Mutating a minibinder against a ChrR-like cupin protein

The surface covered by the binder combined a proline- and tryptophan-rich loop, neighbouring strands, and a helix that ran from hydrophobic residues to a positively charged end. It belonged to a ChrR-like cupin domain-containing protein from Oxalobacteraceae. All structures and binding outcomes here were predicted by a model, not measured.

Target sequence: MQRDTLVYCNSADLPWVPWALPGATFKLLHADPDSGRFSLMIRLAAGIEAPRHRHVGAVEGCVLSGGFYYDDQPDVWFGQGFYLLERAGAVHRPVSPQGAEMFALYQGAVEGLDAAGNVTGRIDCTWHMRAWRLHAANARRRRQNGTTSS

Starting minibinder, 75 residues: MKRIKFSDLSPSDKKFLSSLIPKFKDLLDRYFKGEIDIDEVFVSMAGYIDLFNADNSERKIRLVRKAFEIYKKHR

The predicted pose of the binder on its target:
């Protein structure tokens, strides 16, 4: 039973949903559209180099497996157990040669940047909620279309 | 047999699709395995276009949607 002040899930029971970053998927752990805050499990495919992007709000993360580095700090390896806090306005390009899985809490949108460094667009709490709900609706439809209907 | 016509595409549209589709190969593989629907691949690609390729993004998103509708119809 879930109370108003307690939200929980076992992330192992949640599906990996396509993300806007190629080579990445997410699980939506929690979303609060009123504050714009959202929490994800993130999976990065081996060899991913995410394009340069900016975080509107702070991002806190913890690496659960594998790891990554930022292209401008290649000597610092963020492996299993590393905690990270990216302050609001942080710009980076993560690289994950072997892939990674991590928790991340976002206090705002992810903004894309063009070659000149201008903001081109964003994905926010609402974008993640929409992608998540679409996946859930499709998965339900697949179960209902099986040989044993509900 | 399914066929895709590129005769009506401008050179820039062909270049755009050629640069975009390989980035999403892993998602397309999941779609072919039946793990996700094609509209989820579309939402992911649209998010990428909105984030990183926003110049004329509305037209680019319509182009991607049309390509997937043709593919889906002849799957």
């Amino acid at each position: 039973m879930q109370r108003d002040t307690l939200v929980y899930c076992n992330s192992a029971d949640l599906p990996w949903v396509p993300w806007a970053l190629p080579g990445a998927t997410f699980k939506l752990l929690h979303a609060d559209p009123d504050s714009g805050r959202f929490s994800l499990m993130i999976r990065l495919a081996a060899g991913i180099e995410a394009p340069r992007h900016r975080h509107v709000g702070a991002v806190e993360g913890c690496v659960l497996s594998g790891g990554f580095y930022y292209d401008d700090q290649p000597d610092v390896w963020f492996g299993q157990g590393f905690y990270l806090l990216e302050r609001a306005g942080a710009v980076h390009r993560p690289v994950s040669p072997q892939g990674a899985e991590m928790f991340a809490l976002y206090q705002g949108a992810v903004e894309g940047l063009d070659a000149a460094g201008n903001v081109t667009g964003r994905i926010d709490c609402t974008w993640h909620m929409r992608a998540w709900r679409l996946h859930a609706a499709n998965a339900r439809r697949r179960r209902q279309n099986g040989t044993t209907s509900s | 047999m399914k066929r895709i016509k590129f005769s009506d595409l401008s050179p820039s549209d062909k270049k755009f699709l050629s640069s975009l589709i390989p980035k999403f190969k892993d998602l397309l593989d999941r779609y072919f395995k039946g793990e996700i629907d094609i509209d989820e691949v579309f939402v992911s690609m649209a998010g990428y276009i909105d984030l990183f390729n926003a110049d004329n993004s509305e037209r680019k998103i319509r182009l991607v949607r049309k390509a997937f509708e043709i593919y889906k119809k002849h799957r």

The binder's first helix lay against target P18 and P22, while its second ran from the target helix to the strands. Each mutant was made from, and compared with, the best design so far, called the baseline.

The first mutant was A54→G, in the loop after the binder's second helix, where alanine rested on target T120. It ranked better and became the baseline. Glycine only grazed T120, but binder D50 gained a backbone hydrogen bond with target G121. A more flexible loop may have let the two main chains meet.

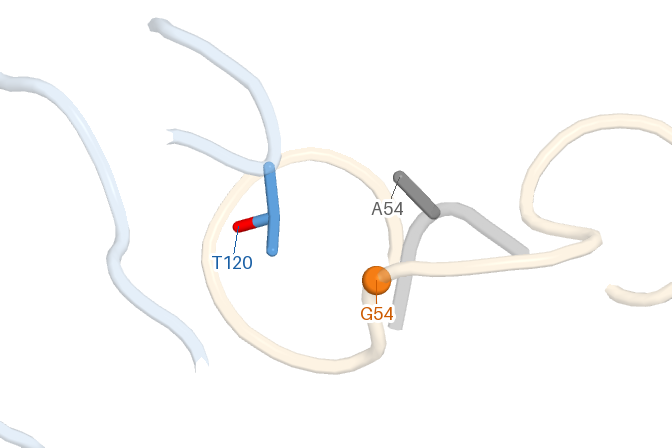
A54→G beside target T120, with the old side chain gray, the new one orange and the target blue. Throughout, dashed lines are the polar contacts of just the one model drawn; the discussion ignores those that don't recur across predictions.

V43→T replaced a second-helix valine that leaned on target W127 and L134. It was predicted to be neutral and was not kept. Threonine touched W127 and A131, its similar branched shape probably standing in for valine.

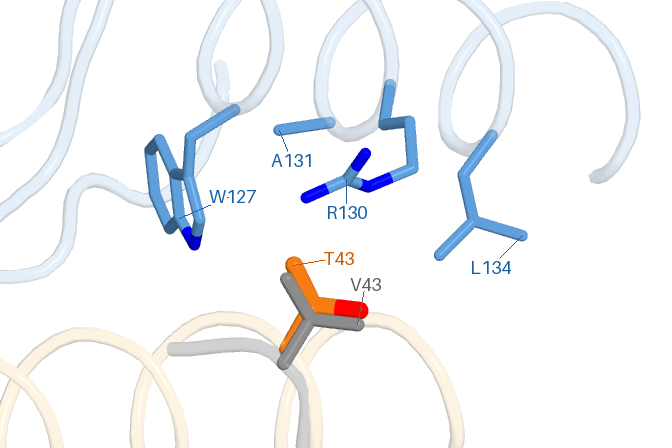
V43→T with target W127, R130, A131 and L134.

E40→I and V41→A came together in the second helix. E40 lay against target L134 and H135, hydrogen-bonded to H135 and N138, and formed a salt bridge with R142; V41 had no lasting target contact. Computed binding went down, and the baseline stayed. Isoleucine touched target P18, L134, H135 and N138 without polar bonds, and binder D39 and D50 lost their hydrogen bonds. Those losses may have mattered, though the two mutations were not separated.

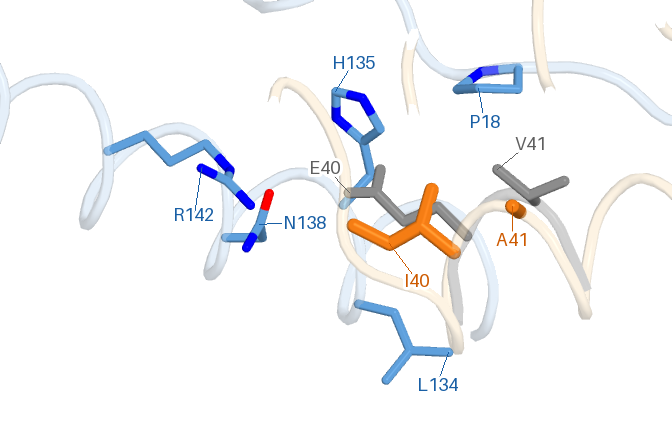
E40→I and V41→A with target P18, L134, H135, N138 and R142.

D50→Q and L51→A altered the end of the second helix. D50 had its backbone bond with target G121, while L51 spread over target V110, E111, G112, R122 and I123 and made a backbone bond to T120. The pair came out ahead in the prediction and was carried forward. Q50 lay along R122 and bonded backbone to backbone with G112 and R122, while A51 touched only I123. Binder F52 reached target A20, and binder N53 and G54 gained backbone bonds to T120. Less bulk plausibly let the main chain settle against the strands, but the credit belonged to the pair.

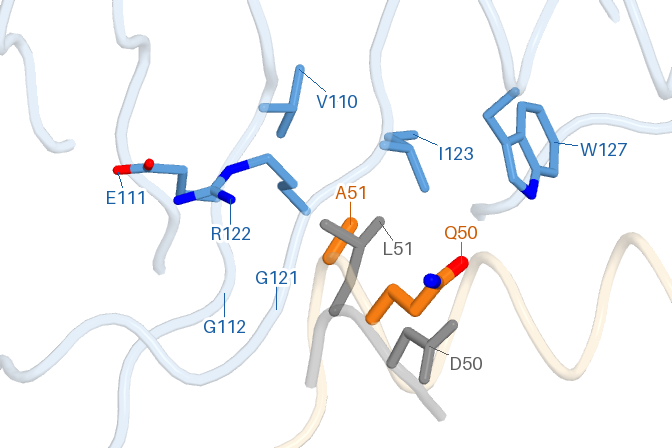
D50→Q and L51→A with target V110, E111, G112, G121, R122 and I123.

The next mutant combined E40→I with N53→G. In this baseline E40 touched target L134 and H135 and hydrogen-bonded to H135 and N138, and loop residue N53 had a backbone bond to target T120. The ranking was about the same, so neither was kept. Isoleucine again traded hydrogen bonds for packing, and glycine merely brushed T120. Binder A51 gained backbone bonds with target T120 and G121, possibly offsetting the losses, which included binder F52's contacts with target A20 and L21.

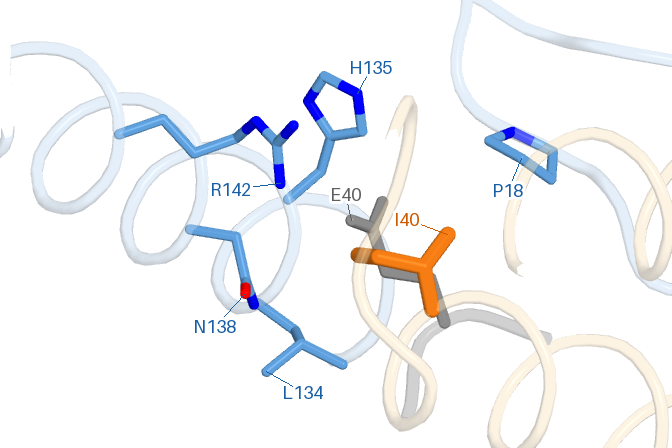
E40→I with target P18, L134, H135, N138 and R142.

F24→Y changed a first-helix ring resting on target P22, and E40→A removed the carboxylate bonded to target H135 and N138. This mutant ranked worse and was dropped. Tyrosine kept P22 and bonded to the backbone of target A20. Alanine contacted only H135, and binder S44 lost its bond to the backbone of target W19. The shortened glutamate was a plausible cause, though tyrosine could have contributed.

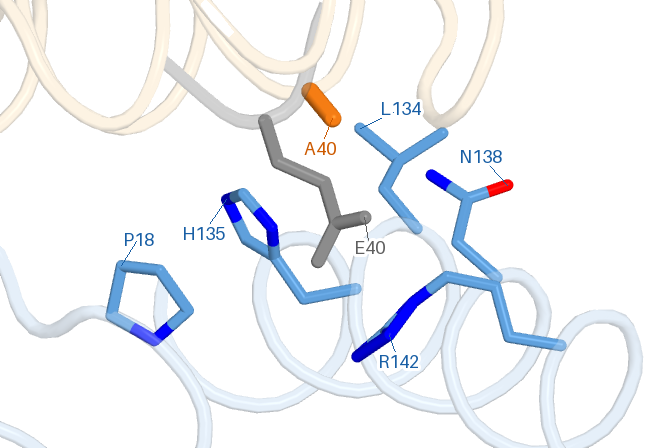
E40→A with target P18, L134, H135, N138 and R142.

D37→E was paired with V43→T. Loop residue D37 touched target N138 and formed a salt bridge with R141, while V43 sat against target W127, A131 and L134. Computed binding held steady, as did the baseline. The longer acid paired with target R142 instead, and threonine kept W127 and A131, so charge pairing and shape seemed largely preserved.

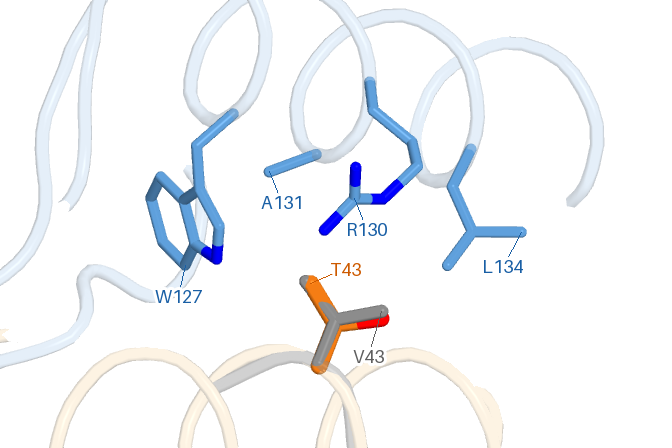
V43→T near target W127, R130, A131 and L134.

V43→T was then tried alone, at the valine touching target W127, A131 and L134. It finished level in the prediction and was not adopted. Threonine gave up L134, suggesting that this particular contact was dispensable.

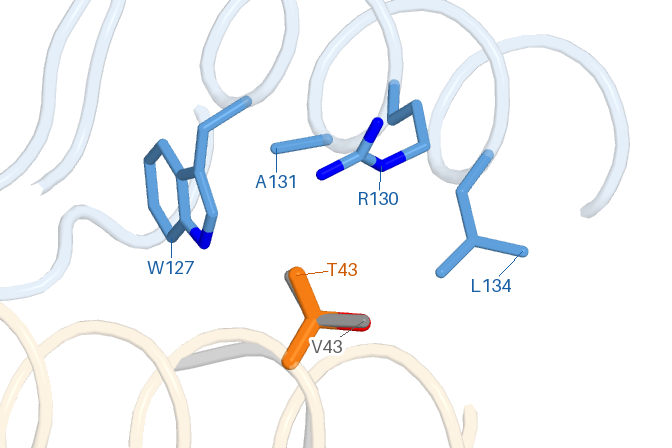
V43→T facing target W127, R130, A131 and L134.

E40→D shortened the acid bonded to target H135 and N138, and Q50→S trimmed the side chain lying along target R122. Together they were predicted to be deleterious and were discarded. Aspartate kept those hydrogen bonds and paired with target R142, but neither it nor binder D39 touched target L134 any longer. Serine retained only the backbone bond with R122. Reduced reach at either site could have been responsible.

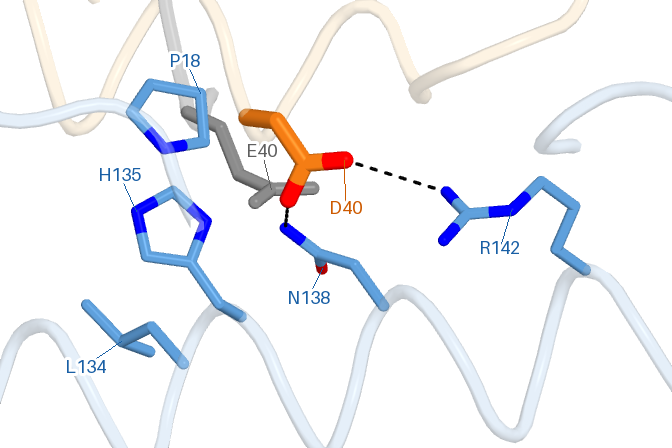
E40→D with target P18, L134, H135, N138 and R142.

E40→I by itself replaced the glutamate that touched target L134 and bonded to H135 and N138. Computed binding fell sharply, and the baseline stood. Isoleucine contacted all of these and target P18 but could not accept hydrogen bonds, and binder N53 lost its bond to target T120. The polar H135 and N138 probably favored a polar partner. The level result alongside N53→G suggested that changes elsewhere could compensate.

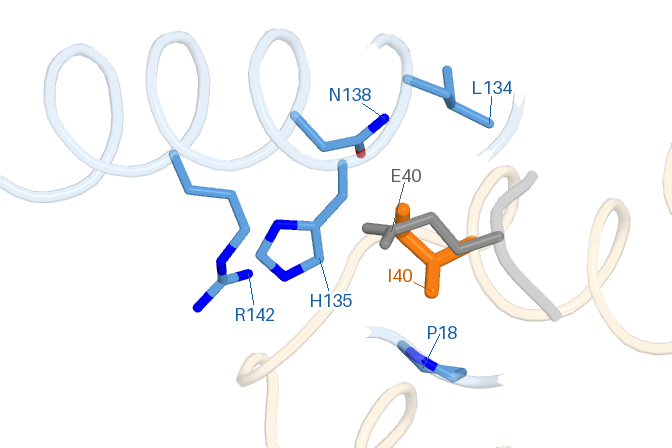
E40→I among target P18, L134, H135, N138 and R142.

A51→L and G54→A restored two starting residues, where A51 touched target I123 and G54 had a backbone bond to target T120. The mutant came out behind in the prediction and was set aside. Leucine regained its broad strand contacts and A54 still bonded to T120, but binder F52 lost target A20 and H53, and binder N53 lost its T120 bond. The added bulk may have unseated these neighbours.

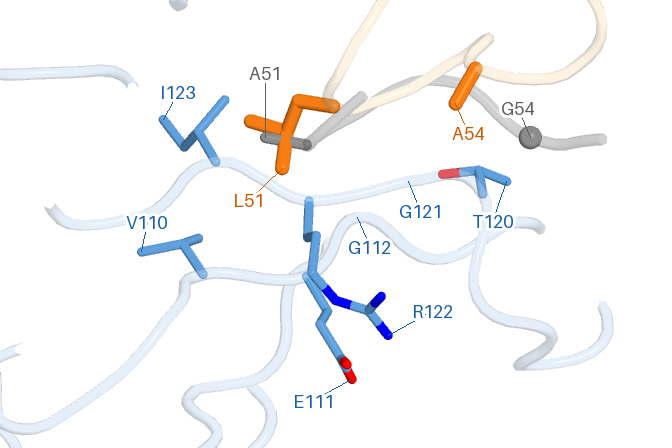
A51→L and G54→A with target V110, E111, G112, T120, R122 and I123.

S44→Y and Y48→W enlarged two second-helix residues. Serine had hydrogen-bonded to the backbone of target W19, and tyrosine had rested on target P22. The pair ranked far worse and was not kept. Y44 lay on target V17 and P18 without the hydrogen bond, while W48 covered target L21, P22 and P51. Large rings may have suited this close approach to the loop poorly, although neither was tested alone.

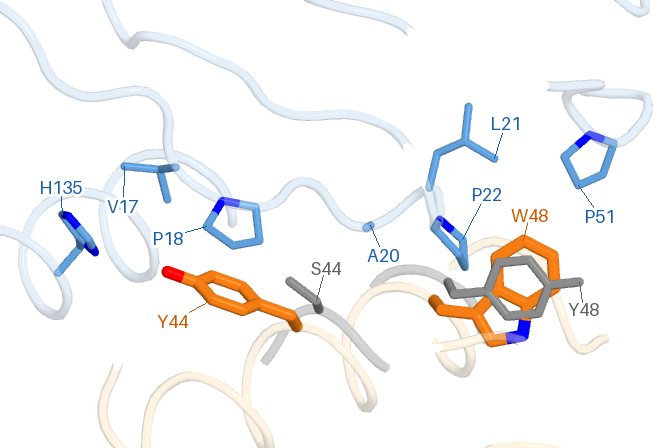
S44→Y and Y48→W with target V17, P18, L21, P22 and P51.

D37→E alone lengthened the acid that touched target N138 and paired with R141. The prediction was neutral, leaving the baseline in place. Glutamate kept N138 and switched to target R142, so either arginine apparently served as a partner.

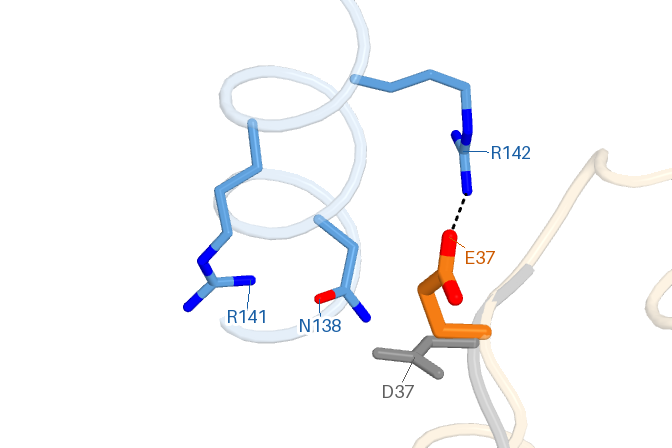
D37→E with target N138, R141 and R142.

L27→M, at a first-helix leucine touching target P18, came with A51→L, at the alanine touching target I123. This mutant fell far behind in the prediction and was dropped. The binder shifted on the target: methionine met target P22 instead of P18, binder K23 lost P22, and L51 again spread across the strands. New backbone bonds formed but apparently did not make up for the displacement, which either mutation might have caused.

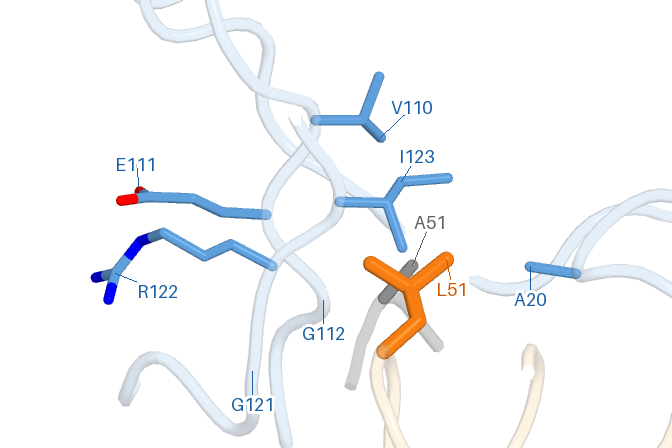
A51→L with target A20, V110, E111, G112, G121, R122 and I123.

D8→G changed a binder loop residue with no persistent target contact. It ranked about level and was not retained. Glycine also stayed clear of the target, the likely reason that little changed.

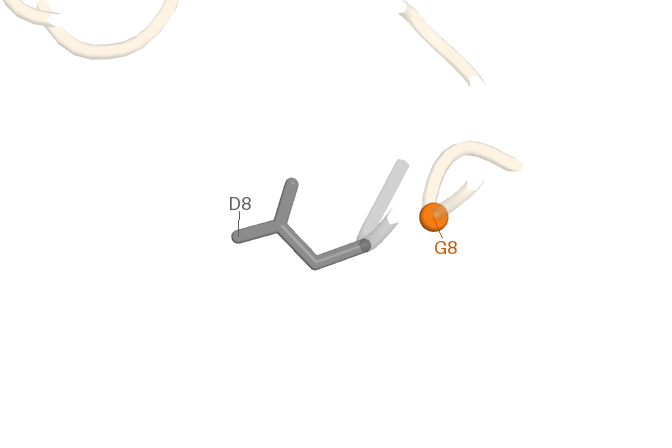
D8→G, with no target residue near enough to draw.

D39→R reversed the charge of a second-helix residue that touched target L134 and hydrogen-bonded to N138. Computed binding went down, so aspartate stayed. Arginine kept L134 but lost the N138 bond and sat close to target R141, where like charges probably repelled.

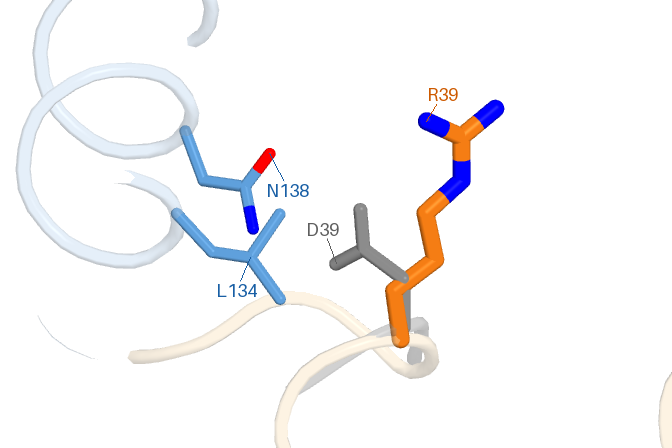
D39→R with target L134 and N138.

Q50→L replaced the glutamine that lay along target R122 and made backbone bonds with G112 and R122. Predicted binding was essentially unchanged, and the baseline remained. Leucine preserved those bonds while touching target G121, R122 and I123, suggesting that the glutamine amide was not essential.

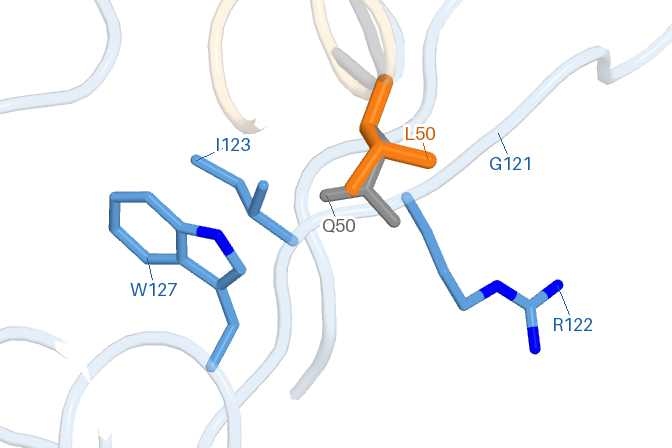
Q50→L with target G121, R122, I123 and W127.

The best design overall was the fourth mutant, carrying D50→Q, L51→A and A54→G. It ranked far better than the start, and its interface was predicted with confidence.

Final sequence: MKRIKFSDLSPSDKKFLSSLIPKFKDLLDRYFKGEIDIDEVFVSMAGYIQAFNGDNSERKIRLVRKAFEIYKKHR

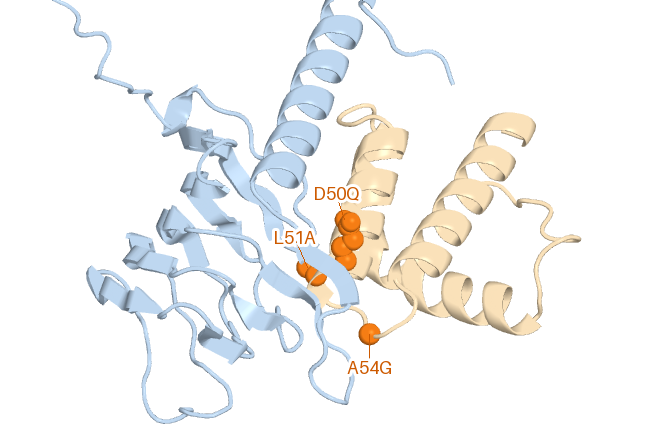
The final complex, with the target pale blue, the binder pale orange and side chains that differ from the start as orange spheres.

At the target strands, the predictions favored backbone hydrogen bonds to G112, T120 and R122, with glycine at binder position 54, alanine at 51, and glutamine or leucine at 50. Both mutants restoring leucine at 51 ranked worse despite broader contact, though each carried another mutation. Binder N53's bond to T120 seemed dispensable, since several neutral mutants lost it.

Along the target helix, they favored acidic binder residues: either acid at 37 for target R141 or R142, aspartate over arginine at 39, and especially glutamate at 40 for target H135 and N138. Valine or threonine suited binder position 43 beside target W127. Against the target loops, the best design retained the hydrophobic or aromatic F24, L27, Y48 and F52, with a small hydrogen-bonding serine at 44. The predictions argued against positive charge near target R141, an uncompensated isoleucine at binder position 40, and enlarging positions 44 and 48 together.